Designing an antibody Fv against a TfoX/Sxy family protein

Target, a TfoX/Sxy family protein from Avibacterium paragallinarum: MEQVESEQKKKALSKEGSIKNLINLSIKHERLLHKIDVDSVETFFEVGPAHCYIELRKRGFSVNLAFFWSLTAAYLNKHFTLLTQEEKDNALELLNDLLANEGMRQINLIKD

Starting Fv, numbered sequentially along each chain: VH: EVQLVQSGAEVKKPGESLKISCRGSGYDFTKDWTGWVRQMPGKGLEWMGIIFPGDSDTRYSPSFQGQVTISADKSINTAYLQWSSLKASDTAMYYCARFSLLTSRRLKPKEYWGQGTLVTVSS VL: DIQMTQSPSSLSASVGDRVTITCRASQSIKKDLNWYQQKPGKTPKLLIYAASRLQSGVPSRFSGSGSGTDFTLTISSLQPEDFATYYCQQFVNLSSASFGQGTKVEIK

Modelled complex:
């Protein structure tokens, strides 16, 4: 039931057609995503936060972890302050797997 | 229909300035990269640089950095390639193109090319 | 900068032949490689993107393979309209999205 409602909501958001209008996102997010050919809400949901973040980094655009969290929360259609620790851990695990596959430095939340 | 229409052929002398144009239509020009490619007579394709007209983010090939200026006027959906002082070695065909950065295996490219502008620089 | 080296620089082939063109990058570019076709007096046409994906409207006799530093464009059965110059291009870095030197395919 909740998964079906989530997919129907994503379809509705795709029909609205503007990335900058997604929760947590702005014209700055939209502009960066356009630069990697993510030019619609539908494409954003198909590609996902981790692939968007990596492509931006790979192409030399300066994006930080806060940017990744904004994309992740927008993907889950919730305010970023409502991301659970489990959601964050899962998103980082996927991102780090993809970074490793690209030969890129993985993200370590503990820096000492 | 996506189109990139370039300005007409130019015959110039060394030392003259020149600005050639590439007008995009059928898509949101401010949301896509427009690049420039040189092809000298009988030679291969050479990357010159690229611009994102939405915020004028401009990237040059090292071989062309400081040799040409790439710019855009988003109010008329037009990108430009400009020389302040032409040399005979600038004789070439110049293509503009809407380049697609392939971000994943699921994204199809949105790549289109202009018809080219022949620039002839001779005494 | 990433240098792209194509081989051969030219080849002669007959209609129906299988043609293979190679492209080597000076460092790994993963799968960020495009193949273009250019006929005399015409604009370049994108054939293959992401090393192996066929662009819309391109005949299935064209195929691309490779990853990392070594890439191949194959034409399984050469047709009269395939006589052209072929270029590989890496597009990893926007400032240096360089092309190979080209491979001219001529009729024999």
């Amino acid at each position: 039931m909740e998964q079906v409602e989530s997919e129907q909501k994503k379809k509705a958001l795709s029909k609205e057609g503007s990335i900058k209008n997604l929760i947590n996102l702005s014209i700055k997010h939209e502009r960066l995503l356009h630069k990697i050919d993510v030019d619609s809400v539908e494409t954003f949901f198909e590609v996902g936060p981790a692939h968007c973040y990596i492509e931006l980094r790979k192409r030399g655009f300066s994006v930080n972890l806060a940017f990744f969290w904004s994309l992740t929360a927008a993907y889950l259609n919730k305010h970023f302050t409502l991301l659970t620790q489990e959601e964050k851990d899962n998103a980082l695990e996927l991102l780090n797997d993809l970074l490793a596959n690209e030969g890129m430095r993985q993200i370590n939340l503990i820096k000492d | 229909e996506v189109q990139l229409v370039q300005s007409g052929a130019e015959v110039k002398k060394p030392g003259e300035s020149l600005k050639i144009s590439c007008r995009g239509s059928g898509y949101d020009f401010t949301k896509d990269w427009t690049g420039w490619v040189r092809q000298m007579p009988g030679k291969g394709l050479e990357w010159m640089g690229i611009i994102f007209p939405g915020d004028s983010d401009t990237r040059y090939s090292p071989s062309f950095q400081g040799q040409v200026t790439i710019s855009a006027d988003k109010s008329i959906n037009t990108a430009y390639l400009q020389w302040s002082s032409l040399k005979a070695s600038d004789t070439a065909m110049y293509y503009c193109a809407r380049f697609s950065l392939l971000t994943s295996r699921r994204l199809k490219p949105k790549e289109y090319w202009g018809q080219g502008t022949l620039v002839t620089v001779s005494s | 900068d990433i240098q792209m080296t194509q081989s051969p620089s030219s080849l002669s082939a007959s209609v129906g032949d299988r043609v293979t063109i190679t492209c080597r990058a000076s460092q790994s570019i993963k799968k960020d490689l495009n193949w273009y076709q250019q006929k005399p007096g015409k604009t370049p046409k994108l054939l293959i993107y992401a090393a192996s994906r066929l662009q819309s409207g391109v005949p299935s006799r064209f195929s691309g393979s490779g990853s990392g530093t070594d890439f191949t464009l194959t034409i399984s059965s050469l047709q009269p309209e395939d006589f052209a110059t072929y270029y590989c291009q890496q597009f990893v870095n926007l400032s240096s999205a360089s092309f190979g030197q080209g491979t001219k395919v001529e009729i024999k």

All structures and binding outcomes here are computed predictions, not measurements.

What happens when VH L102F puts an aromatic ring in CDR-H3?

Prediction: The mutant is predicted to bind better. Leucine only grazes target D37, E55 and R59, whereas phenylalanine packs against target I36, D37, V38, V47 and E55, and its backbone hydrogen-bonds to D37. The ring probably fills a partly hydrophobic space that leucine leaves open. This mutant becomes the parent sequence, against which new mutants are compared.

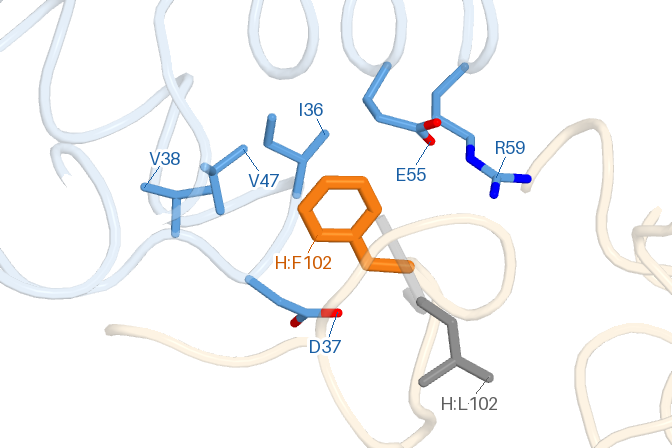
VH L102F near target I36, D37, V47 and E55, with the old side chain gray, the new one orange and target residues blue. Throughout, dashed lines are the polar contacts of just the one model drawn; the discussion ignores those that don't recur across predictions.

How does VL N93Y, in CDR-L3, affect binding?

Prediction: The calculation shows little change. Asparagine has no consistent contact with the target, while tyrosine lies against target R59. Aromatic rings often pair well with arginine, but this contact seems to add little, and the parent keeps VL N93.

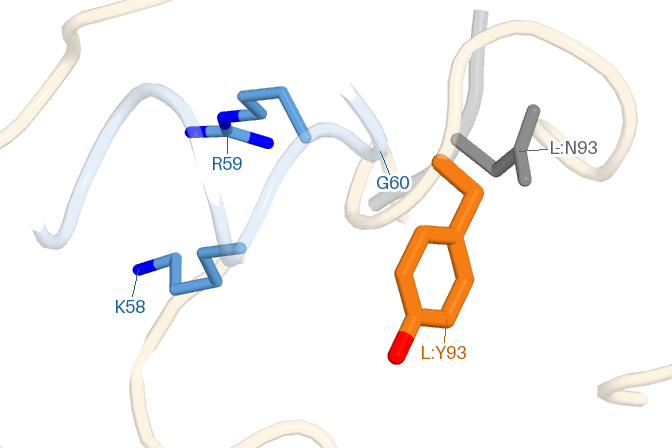
VL N93Y near target K58, R59 and G60.

What about two CDR-H3 mutations together, VH T103N and R106I?

Prediction: The pair is neither favored nor disfavored. Isoleucine packs on target V47 and H51, which arginine only brushed, while asparagine gives up threonine's faint contact with target R59. Elsewhere, VH S100 gains a hydrogen bond to target D37 and VH R105 a salt bridge to target E102. These contacts bring no clear net gain, and the parent stays.

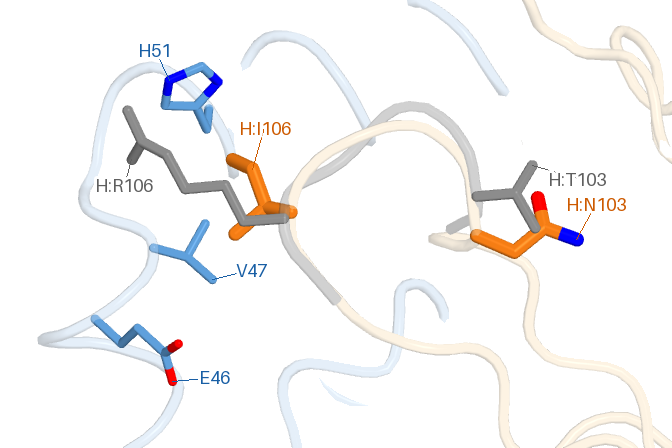
VH T103N and R106I, with target E46, V47 and H51.

What follows from VL K30A and D32P in CDR-L1?

Prediction: This mutant is disfavored by the calculation. VL K30 packs on target E102 and hydrogen-bonds to its backbone, but alanine hardly reaches it. VL D32 forms salt bridges with target K58 and R59, which proline cannot replace. Lost charge pairing is a likely cause, though proline may also distort the loop. Neither mutation is kept.

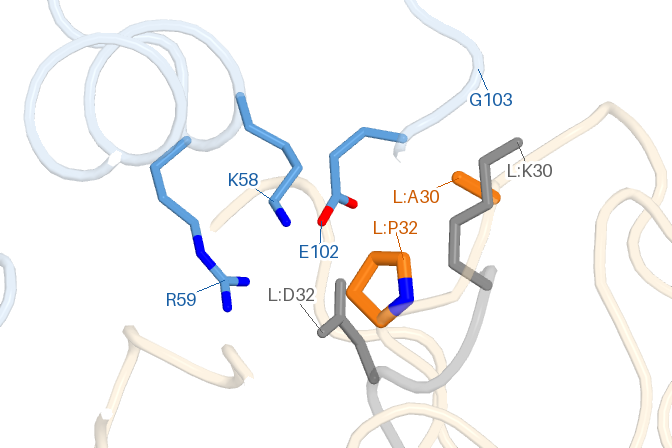
VL K30A and D32P near target K58, R59 and E102.

How does the Fv respond to VH F52Q in CDR-H2 with VH R105H in CDR-H3?

Prediction: It is predicted to bind worse. Phenylalanine rests against H34 and K35 on a target helix, and glutamine keeps only a light touch. Histidine packs on target H51, where arginine had no stable contact, and VH D32 comes close to the similarly charged target D39. Losing the ring may matter most, but the mutations are not separated here. The parent is unchanged.

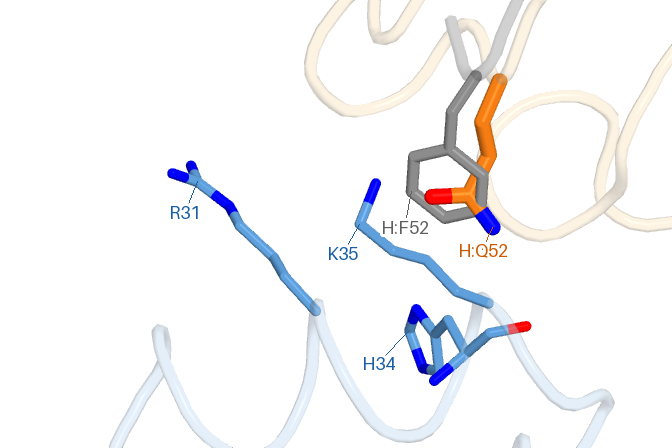
VH F52Q near target R31, H34 and K35.

What is the effect of VH D32Y in CDR-H1 with VH T103N in CDR-H3?

Prediction: The calculation favors this mutant. VH D32 sits near target D37, acid against acid. Tyrosine removes that charge, packs on target D39 and hydrogen-bonds to it. VH 103 only skims target R59 with either side chain, while VH K31 gains packing on target D39 and VL L94 on target F61. Relief of repulsion at this acidic loop is a plausible explanation, although D32Y is not tested alone. Both mutations enter the parent sequence.

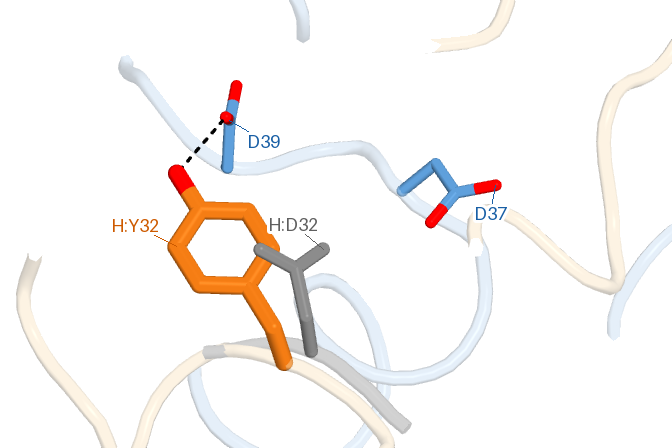
VH D32Y near target D37 and D39.

Next door in CDR-H1, what does VH K31L do?

Prediction: The mutant is predicted to bind far worse. Lysine packs on target H34 and D39 and hydrogen-bonds to the D39 backbone. Leucine lies against target E30 and H34 instead, with a backbone hydrogen bond to H34. VH D55, R106 and L107 lose packing on target R31, H51 and V47, respectively, and VH K74 approaches the positive target R31. The lysine therefore seems to help position the whole Fv, and it stays.

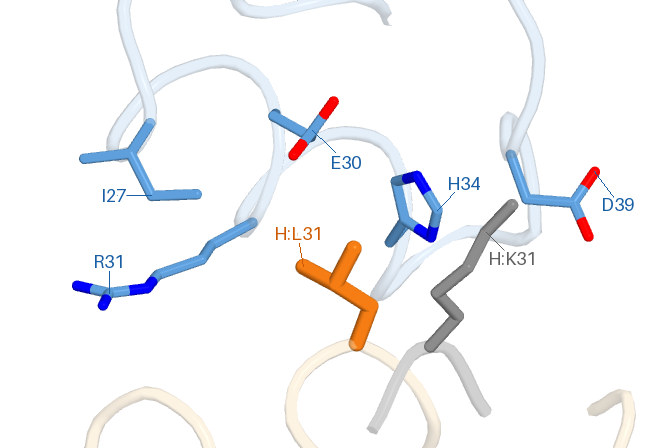
VH K31L near target E30, H34 and D39.

How is VH S100L, in CDR-H3, received?

Prediction: It is disfavored. Serine and leucine both make only marginal contact with target D37, so the contacts do not explain the result. The parent retains serine.

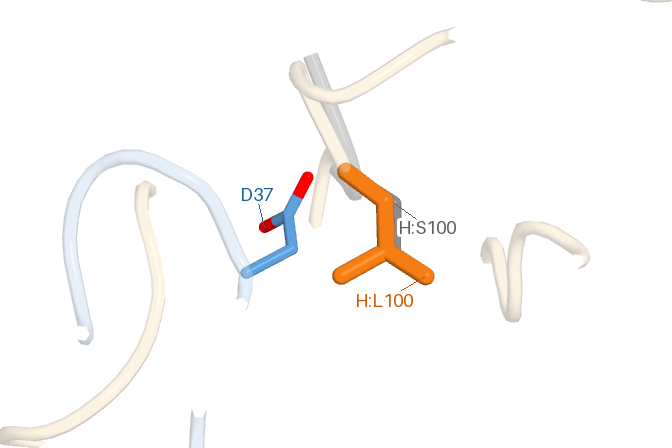
VH S100L beside target D37.

What comes of combining VH F52Y in CDR-H2 with VH F102P in CDR-H3?

Prediction: The calculation strongly disfavors the combination. Tyrosine packs on target R31 and K35, rather than H34 and K35. Proline loses phenylalanine's packing on target I36 and its backbone hydrogen bond to D37, bonding to target R59 instead. VH K31 also loses packing on target D39, and VL K30 a salt bridge to target E102. Proline has neither an aromatic ring nor a backbone NH, which may explain much of the loss, but F52Y could contribute. Both are dropped.

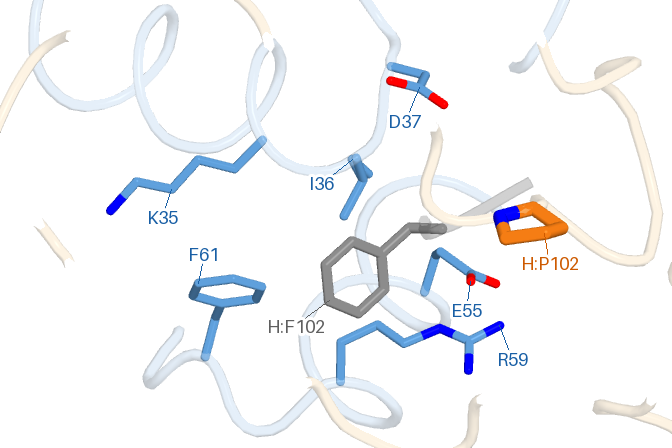
VH F102P near target I36, D37, E55 and R59.

What if VH D57R in CDR-H2 is paired with VL D32T in CDR-L1?

Prediction: This Fv is predicted to bind much worse, and the calculation cannot place it reliably on the target. In the parent, VH D57 forms a salt bridge with target K35, and VL D32 with target K58. Arginine would bring like charges together and threonine would leave a lysine unpaired, though the new contacts are unknown. Both aspartates remain.

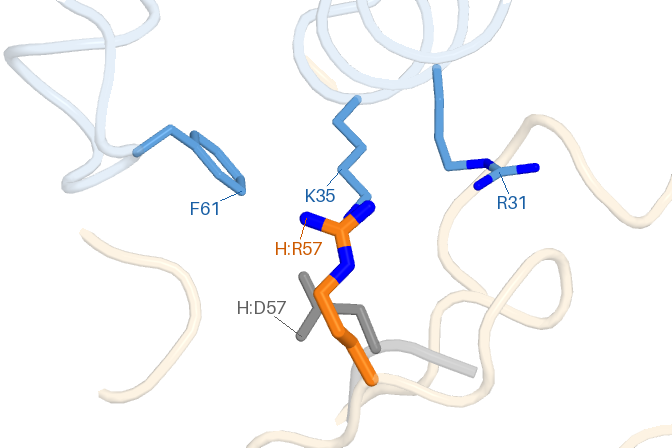
VH D57R laid onto the parent's pose, near target R31, K35 and F61.

How do VH W33R in CDR-H1 and VH R59L in CDR-H2 fare?

Prediction: They are heavily disfavored. Tryptophan packs on target K35 and F61 and hydrogen-bonds to the K35 backbone. Arginine instead bonds to the backbone of target H34 and forms a salt bridge with target D37. Leucine loses the slight contact of VH R59 with target F61, and packing by VH F52, D55 and R106 is also reduced. A new salt bridge apparently cannot make up for the broad ring, although the leucine may share the blame. Neither is carried forward.

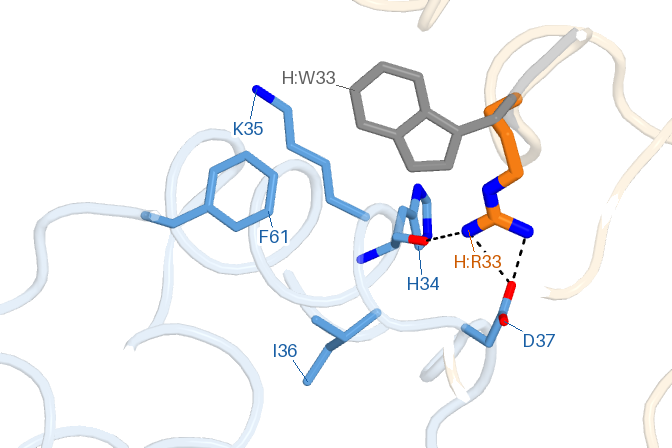
VH W33R near target H34, K35, D37 and F61.

What do VH G54S and R59K change in CDR-H2?

Prediction: Computed binding is about the same. Serine hydrogen-bonds to target R31, which glycine scarcely meets. Lysine loses arginine's light contact with target F61, and VL L94 no longer packs there. These effects may be small or may cancel, and the parent stands.

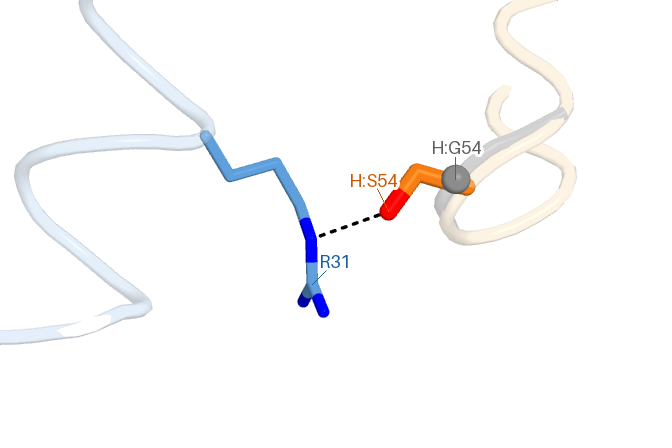
VH G54S beside target R31.

What is the result of VL V92Q in CDR-L3?

Prediction: The calculation has no real preference. Both residues hydrogen-bond to target R59 through their own backbone, which may be why the side chain matters little. VH R106 gains packing on target V47 without clear benefit. Valine is retained.

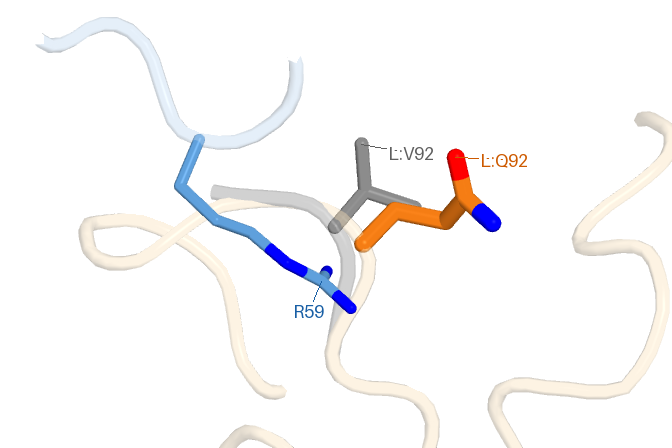
VL V92Q beside target R59.

Where does VH R105Y, in CDR-H3, leave the design?

Prediction: It is predicted to bind much like the parent. Arginine just brushes target E102, while tyrosine packs on target H51, as histidine did earlier. This suggests that reaching H51 from here offers little, and VH R105 stays.

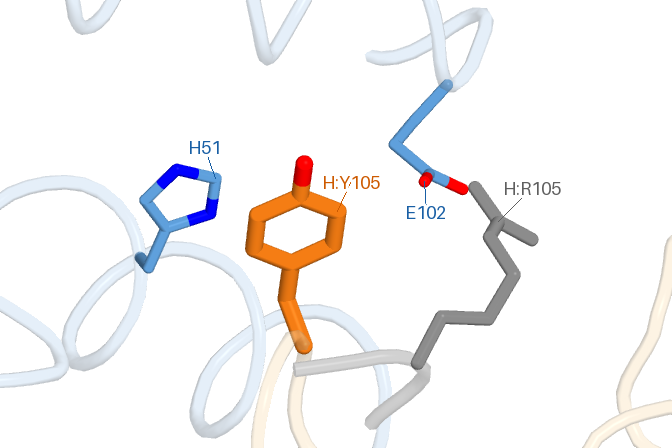
VH R105Y with target H51 and E102.

What happens with VH R106I in CDR-H3 and VL F91Y in CDR-L3?

Prediction: This mutant is predicted to bind better. Arginine packs only on target H51, whereas isoleucine covers target E46, V47 and H51, a helical surface that plausibly suits a compact hydrophobic group. VL 91 keeps its backbone hydrogen bond to target R59. VH F102 gains packing on target K35 and VH N103 a hydrogen bond to the backbone of target I36, while VL L94 leaves target F61. R106I gave no gain in its earlier pairing, so it cannot take sole credit. Both mutations are kept.

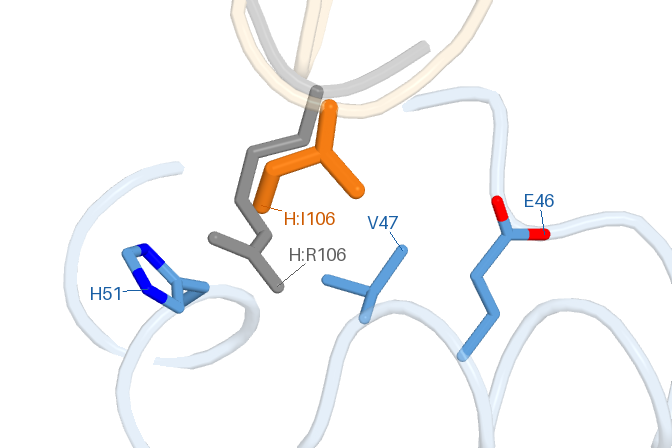
VH R106I near target E46, V47 and H51.

The best design overall carries VH D32Y, L102F, T103N and R106I with VL F91Y. It is predicted to bind far better than the starting Fv, with a confidently modelled interface.

Final sequence: VH: EVQLVQSGAEVKKPGESLKISCRGSGYDFTKYWTGWVRQMPGKGLEWMGIIFPGDSDTRYSPSFQGQVTISADKSINTAYLQWSSLKASDTAMYYCARFSLFNSRILKPKEYWGQGTLVTVSS VL: DIQMTQSPSSLSASVGDRVTITCRASQSIKKDLNWYQQKPGKTPKLLIYAASRLQSGVPSRFSGSGSGTDFTLTISSLQPEDFATYYCQQYVNLSSASFGQGTKVEIK

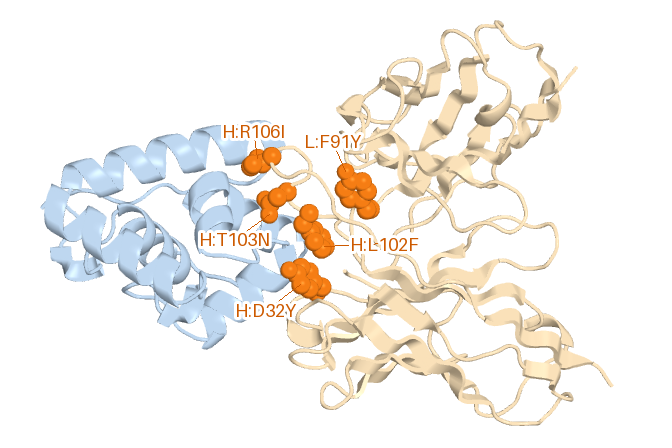
The final complex, with the target pale blue, the Fv pale orange and side chains that differ from the start as orange spheres.

The predictions favor aromatic packing surrounded by complementary charges. VH F102 reaches target I36 and its neighbors while its backbone bonds to target D37, and VH W33 and F52 cover target K35, with F61 and H34 on either side. Hydrophobic VH I106 and L107 meet the area around target V47. For the acidic loop holding target D37 and D39, the preferred design offers lysine at VH 31, an uncharged tyrosine at VH 32 and a small serine at VH 100. Aspartates at VH 55 and 57 pair with target K35, the aspartate at VL 32 with target K58 and R59, and the lysine at VL 30 with target E102.

The calculations argue against leucine at VH 31 or 100. With less certainty, since these mutations come in pairs, they also disfavor an acid at VH 32, removal of the rings at VH 33, 52 or 102, and loss of the charges at VH 57 or VL 30 and 32. The substitutions tried at VL 92, VL 93 and VH 105 make little predicted difference, so an extra contact alone is not enough reason to keep a mutation.